# Reading a minibinder interface on ribosomal protein S16

The target is a eukaryotic 30S ribosomal protein S16, and the binder is an 83-residue helical miniprotein.

Target sequence: MVVRLRLQRFGRKALPFYRIVAANARTPRDGKCLEYLGNYNPVPHKITGEKEVQLNADRIRYWLAVGAQPSDRVAWLLAKAGIMPSRPSMLKTRKPKKEAED

Starting design: HMSKEELKAAAKAVLAEIDALKDQIPEESRDEELDFLSEMLEDARQFVEEYANTVEKAEMALAFVQNVKEEFEAYIAELEANQ

This is the structural model for those sequences.
Amino acid sequence: MVVRLRLQRFGRKALPFYRIVAANARTPRDGKCLEYLGNYNPVPHKITGEKEVQLNADRIRYWLAVGAQPSDRVAWLLAKAGIMPSRPSMLKTRKPKKEAED
Amino acid sequence: HMSKEELKAAAKAVLAEIDALKDQIPEESRDEELDFLSEMLEDARQFVEEYANTVEKAEMALAFVQNVKEEFEAYIAELEANQ
Repeated sequence: MVVRLRLQRFGRKALPFYRIVAANARTPRDGKCLEYLGNYNPVPHKITGEKEVQLNADRIRYWLAVGAQPSDRVAWLLAKAGIMPSRPSMLKTRKPKKEAED
Repeated sequence: HMSKEELKAAAKAVLAEIDALKDQIPEESRDEELDFLSEMLEDARQFVEEYANTVEKAEMALAFVQNVKEEFEAYIAELEANQ
């Protein structure tokens, strides 16, 4: 059984939010998952103006340790959060300001 | 200080930039990640067209499409880094 760490799309059209989950690679993207690991919302929060990313770092580290394979989008999010090493594409782009943690 | 109409026009310009970025991606390279980002793009487009009906919502729309553009840029950069 191959476990993936991937995003599931929730919400309604035009107003999505996403969850990071551990799931069997053979299940549909938005189907049953093994564990809920966090959320990601690219629609900016009205008050902060920043996109929301919330991660359960301990559970994510557990799944990575047992061999779960993150999708590229999850890996990108985890690298930004410092849970995984920076990706090559991130090293090409300087981020001179606002690394605000939500 | 931009009007609602100016903010929506700016958001639509960003959407056009994203469409151009997506066109750079070969059909044979398309994958589940691009499918995910394409869904996000269409949500953002619909937000601009149907939900950006106040200055505040139009500001949110512009920020949303800019976030989507960042995601597409990162995706393309990773494709290029893997070549």

All structures and binding changes here come from computer prediction, not measurement.

The binder lays its second and third helices on a target surface rich in arginine and lysine. On helix 2, F36 and M40 meet target Y18, D43 pairs with target R9, and F47 and Y51 cover target loop residues A14 and L15. On helix 3, F64 rests against target P16, P42 and V43, while glutamates reach target K46, K51, R73 and R87.

Each trial mutates the template, the best design so far, and is compared with it.

## Trial 1: D43Y and E71Y

Problem: What happens when tyrosines replace an acid on each helix?

Solution: The pair is expected to hurt greatly, and no reliable pose emerges. D43 forms a salt bridge with target R9, and E71 with target K51 and R73. Tyrosine cannot supply that charge, though either mutation could be responsible.

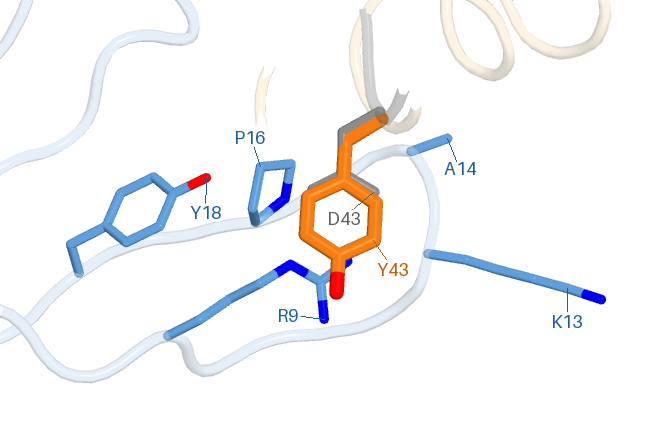
D43Y overlaid on the template's pose near target R9, A14 and P16, with the old side chain gray, the new one orange and target residues blue. Only one of the repeated predictions is pictured each time, with dashes for its possible hydrogen bonds; some don't hold up in repeat predictions, and the text doesn't count them.

## Trial 2: F47L

Problem: Can leucine stand in for phenylalanine on helix 2?

Solution: F47L underperforms in silico. F47 lies against target A14 and L15, and a smaller side chain may cover them less well, but the variant's placement is too uncertain to tell.

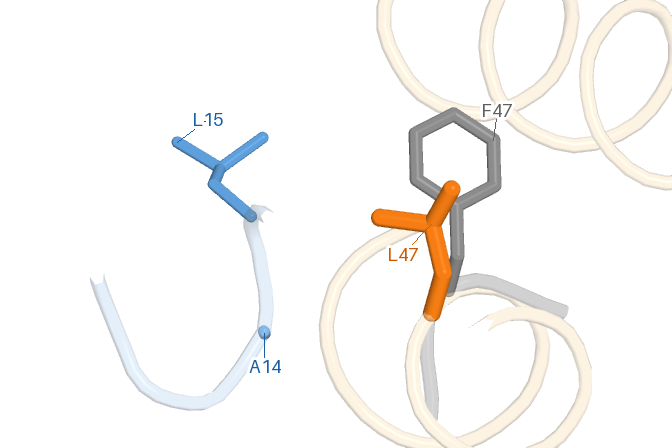
F47L beside target A14 and L15.

## Trial 3: E33R

Problem: What does reversing a charge early in helix 2 do?

Solution: It is expected to hurt. E33 touches target D72 and R73 and hydrogen-bonds to the R73 backbone. Arginine would probably lose that bond and might repel R73, although the model settles on no pose.

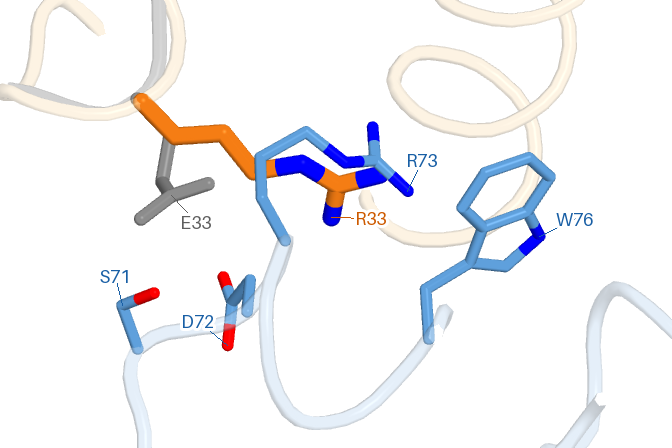
E33R overlaid on the template's pose near target D72 and R73.

## Trial 4: A63G

Problem: Does a single methyl group on helix 3 matter?

Solution: A63G outperforms by a wide margin in silico and becomes the template. A63 presses on target P44, whereas G63 only grazes it, and binder M60 now reaches target K46. Glycine usually destabilizes helices, but here it may let the target loop settle closer.

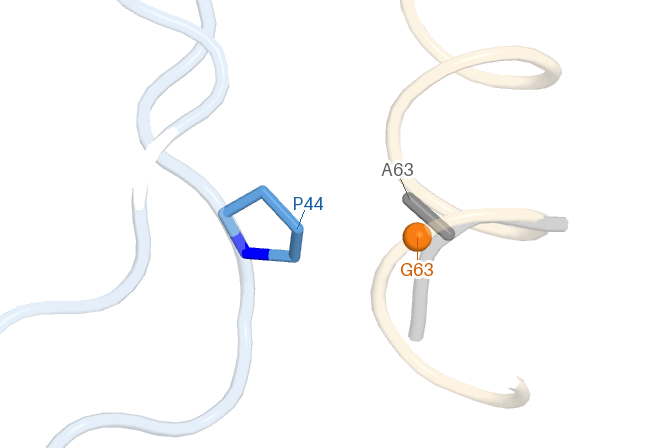
A63G beside target P44.

## Trial 5: E71L

Problem: Would a hydrophobic residue suit position 71, beside two target aromatics?

Solution: E71L is expected to hurt badly. Leucine keeps contact with target Y40 and W76 but loses the hydrogen bond to Y40 and the salt bridge to R73. Packing alone appears insufficient here.

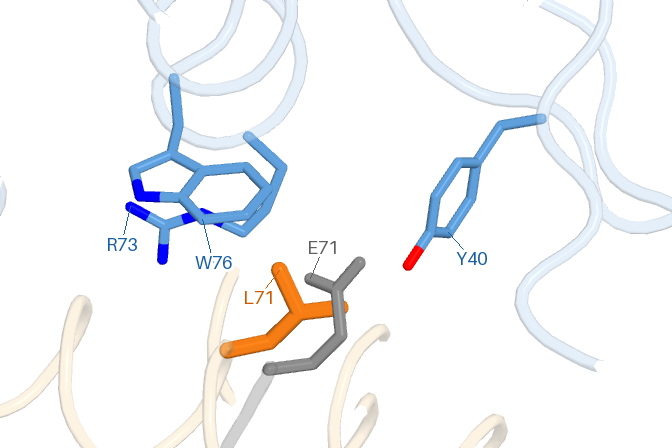
E71L among target Y40, R73 and W76.

## Trial 6: L37D, M40Y, D43Y and E70W

Problem: How does the interface respond to three aromatics and an aspartate?

Solution: The variant underperforms severely in silico, with no dependable pose. In the template, L37 touches target R73, M40 fits against target Y18 and P42, D43 pairs with target R9, and E70 with target K51 and K80. Crowding and lost charge pairs are both plausible causes.

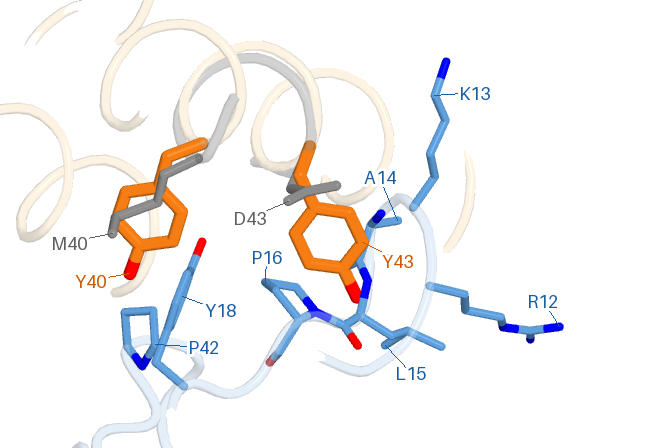
D43Y and M40Y overlaid on the template's pose near target A14, P16, Y18 and P42.

## Trial 7: E39Y

Problem: Can tyrosine replace the helix 2 glutamate beside target R9?

Solution: This mutation is expected to hurt considerably. Y39 still touches R9 but cannot keep the salt bridge that E39 makes in this template. Binder D43 also loses its hold on target A14, suggesting a wider disturbance.

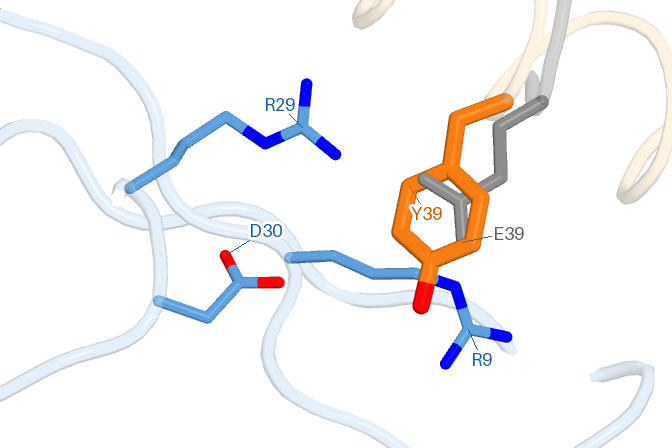
E39Y near target R9, R29 and D30.

## Trial 8: F36D, D43M, Q46D and Y51E

Problem: What if the charges along helix 2 are redistributed?

Solution: The result underperforms heavily in silico and cannot be placed reliably. Acids replace F36 (against target L7, Y18 and R29), Q46 (target K13 and A14) and Y51 (target A14 and L15), while D43 loses the charge facing target R9. A basic target evidently does not reward just any arrangement of acids.

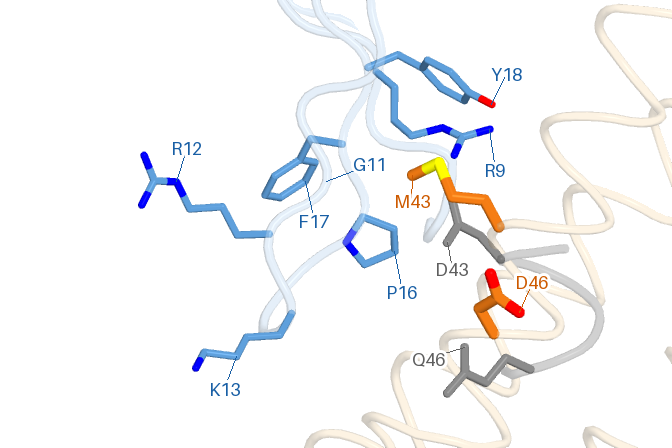
D43M and Q46D near target R9, K13, P16 and Y18.

## Trial 9: Y75Q and E78D

Problem: What do smaller side chains do at the end of helix 3?

Solution: Together they are expected to help, and both enter the template. Y75 only brushes target R73, whereas Q75 hydrogen-bonds to target D72 and R73. D78 keeps the links to target R87 and S89, adds a bond to the S89 backbone, and avoids the like charge of D72. Either mutation could account for the gain.

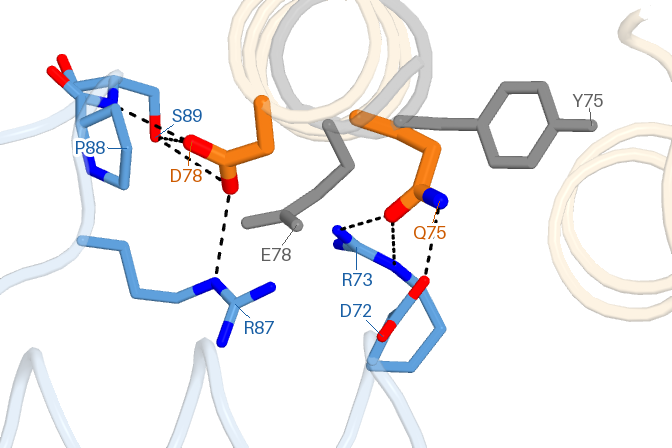
E78D and Y75Q near target D72, R73, R87 and S89.

## Trial 10: E33D and E39Q

Problem: What follows from shortening one helix 2 acid and neutralizing another?

Solution: The pair underperforms in silico. D33 keeps its bonds to the target backbone at D72 and R73 and adds one to target S71. Q39, however, gives up the salt bridge that E39 now makes with target R29, and binder D43 and Q46 slip off target A14.

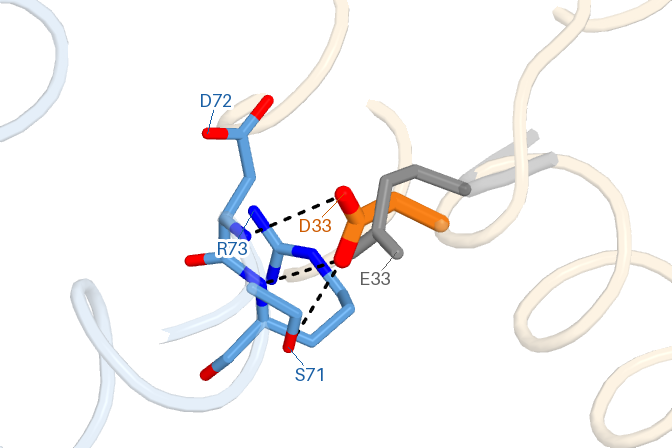
E33D beside target S71, D72 and R73.

## Trial 11: E39Q and Y51K

Problem: How does a more positive helix 2 fare?

Solution: These mutations are expected to hurt greatly. Q39 touches target R9 but loses the pairing with target R29. K51 on the binder keeps contact with target L15 but not A14, and its charge may sit poorly by a loop carrying target R12 and K13.

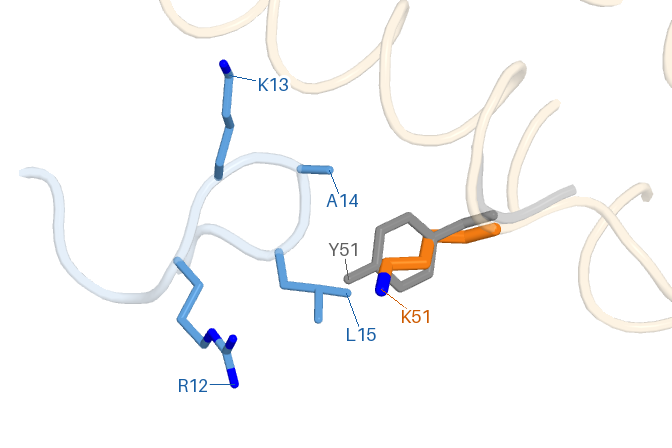
Y51K near target R12, K13, A14 and L15.

## Trial 12: D43Y, E56Y, N67F and E71F

Problem: Can aromatic rings take over from four polar residues?

Solution: The variant falls far short, underperforming in silico with no trustworthy pose. It removes the groups that bond D43 to target R9, N67 to the target P42 backbone, and E71 to target Y40 and R73. It also replaces E56 beside target K46. The lost polar bonds are a likely cause.

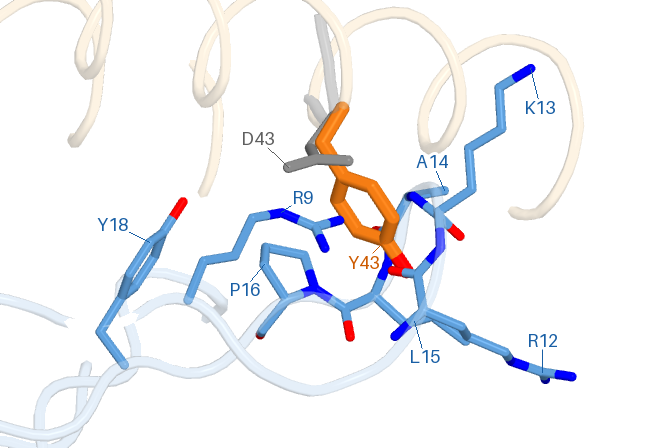
D43Y overlaid on the template's pose near target R9, A14 and P16.

## Trial 13: F47Y

Problem: Is there room for a hydroxyl on the ring at position 47?

Solution: F47Y is expected to hurt badly. F47 touches target A14, L15 and V43, but Y47 keeps only V43, and binder D43 lets go of A14. Since leucine also underperforms, the site seems to favor a full-sized, nonpolar ring.

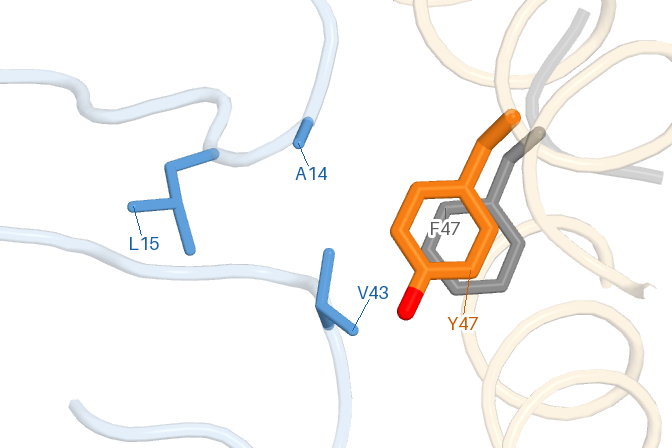
F47Y among target A14, L15 and V43.

## Trial 14: E33D, F64Y, N67K and D78E

Problem: What is the effect of two acid swaps plus changes in the middle of helix 3?

Solution: The combination underperforms sharply in silico, and its pose is unresolved. F64Y adds a hydroxyl against nonpolar target P16, P42 and V43, and N67K puts a positive charge beside target K51. Both look suspect, but neither is separated from the swaps near target D72 and R87.

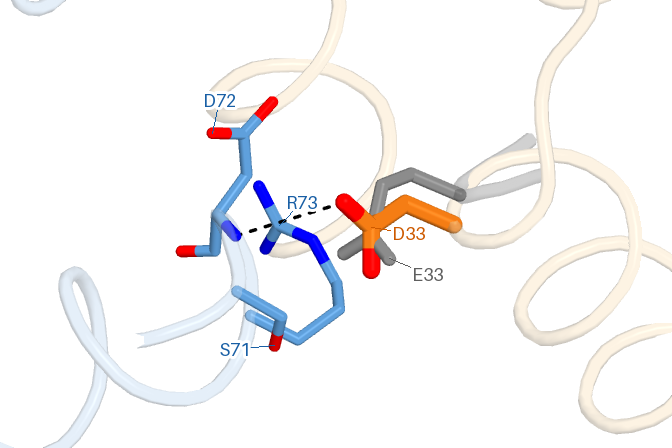
E33D beside target S71, D72 and R73.

## Trial 15: E39Q

Problem: What does neutralizing position 39 do by itself?

Solution: E39Q is expected to hurt. Glutamine has nearly the same shape as glutamate, yet trades the salt bridge with target R29 for simple contact with target R9. As with E39Y, the missing charge seems to matter. The larger drop in trial 11 suggests that Y51K adds its own cost.

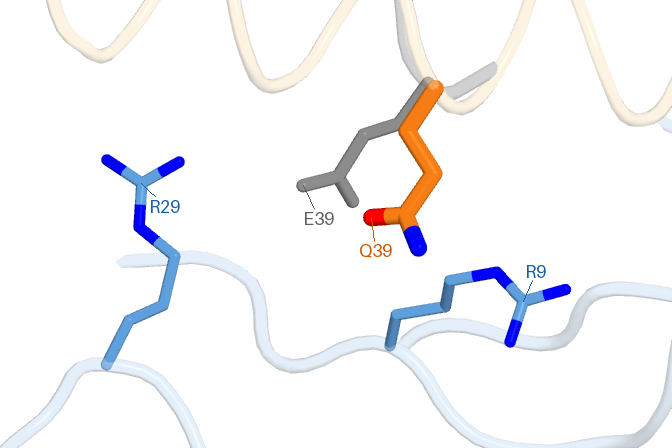
E39Q near target R9 and R29.

## Trial 16: E33D and F47Y

Problem: How do these two helix 2 mutations behave together?

Solution: They underperform by a large margin in silico, as F47Y does alone. D33 gains a hydrogen bond to target S71, but Y47 again loses target A14 and L15, and binder D43 again releases A14.

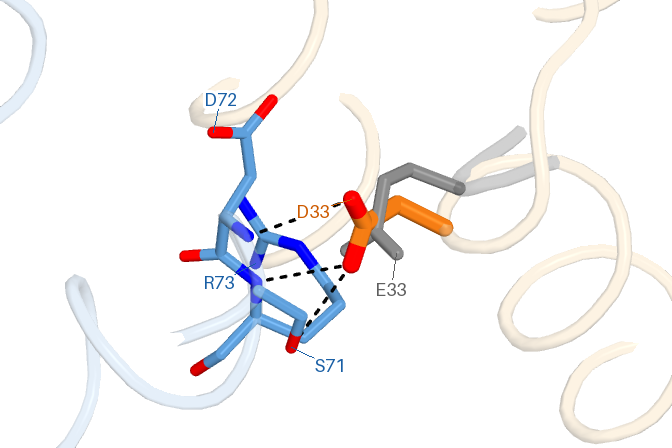
E33D with target S71, D72 and R73.

## Trial 17: E33D, Y51E, E59K and D78E

Problem: What comes of two acid swaps and two changes of charge?

Solution: The variant performs about the same in silico, so the template stays. D33 keeps its backbone bonds at target D72 and R73, and E78 keeps the salt bridge to target R87. E51 hardly reaches target A14 and L15, and position 59 makes no lasting contact with either side chain. The ring of Y51 appears dispensable in this combination.

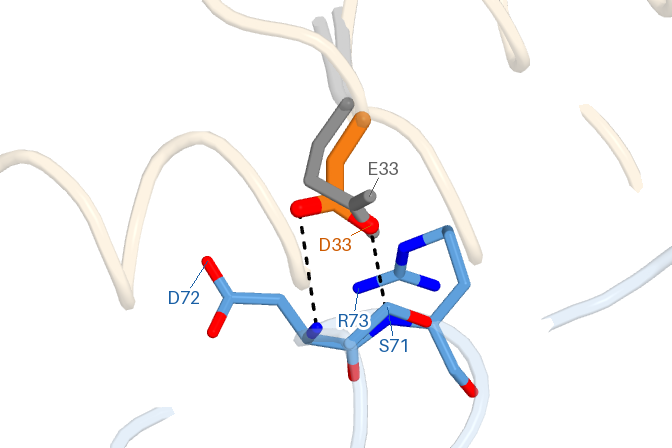
E33D next to target S71, D72 and R73.

## Trial 18: E33D

Problem: What does shortening E33 do alone?

Solution: E33D is expected to hurt. Aspartate adds a hydrogen bond to target S71, but binder D43 and F47 both lose target A14. The shorter side chain may shift the helix, although trial 17 shows that this loss is not inevitable.

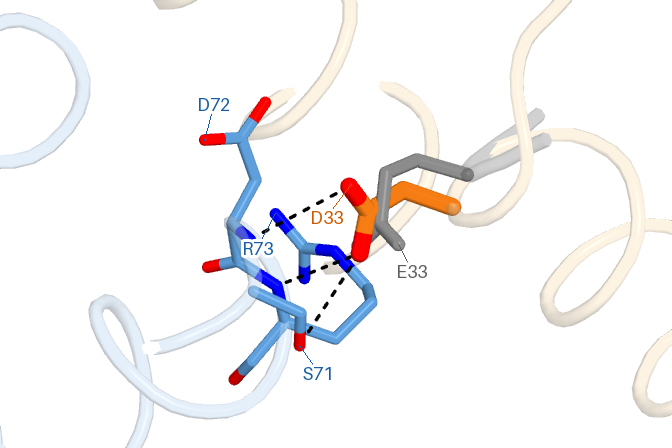
E33D near target S71, D72 and R73.

## Trial 19: E33D, F36I, E56Q and D78E

Problem: How do four fairly conservative mutations across both helices combine?

Solution: The variant outperforms in silico and becomes the template. D33 bonds to target S71, this time with the A14 contacts intact. I36 keeps the packing against target L7, Y18 and R29, while Q56 adds a hydrogen bond to the target K46 backbone. E78 retains the salt bridge to target R87 and trades S89 for P88. Binder E32 also gains a salt bridge with target R6. No single mutation can be credited, and the effect of E33D seems to depend on its partners.

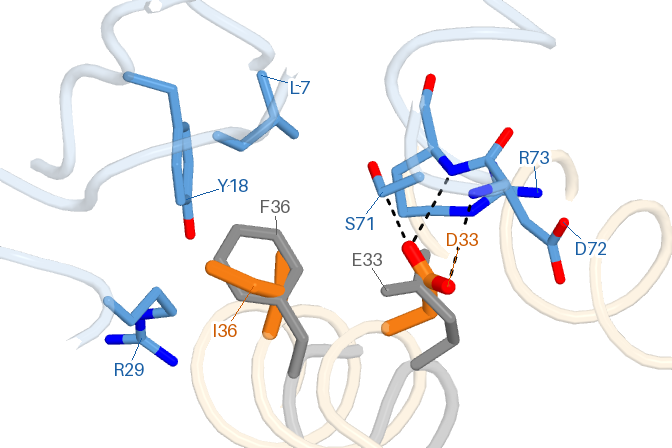
E33D and F36I near target L7, Y18, R29, S71, D72 and R73.

## What the predictions favor

The best design comes from trial 19. It carries E33D, F36I, E56Q, A63G and Y75Q, with position 78 back at glutamate. It far outperforms the start in silico, with a confidently predicted interface.

Final design: HMSKEELKAAAKAVLAEIDALKDQIPEESRDEDLDILSEMLEDARQFVEEYANTVQKAEMALGFVQNVKEEFEAQIAELEANQ

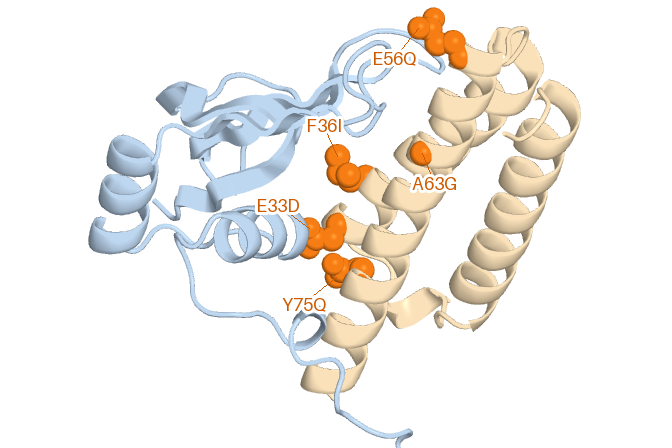
The whole final complex, with the target pale blue, the binder pale orange and side chains that differ from the start as orange spheres.

The predictions favor acids placed to meet specific target arginines: E39 by R9 and R29, E71 by R73 and Y40, and probably D43 by R9, though D43 changes only alongside other mutations. The grip of D43 on target A14 is worth preserving, since every variant seen to lose it underperforms.

Nonpolar packing comes from phenylalanine at binder position 47, supported by M40, F64 and a hydrophobic residue at 36. Glycine at 63, facing target P44, is the clearest single gain. Glutamines at 56 and 75 offer hydrogen bonds, with support only from combined mutations, and either acid can serve at 33 and 78, depending on context.

The predictions argue against replacing the central acids with aromatic or other uncharged residues, shrinking or hydroxylating F47, and putting positive charges near the target's arginines and lysines.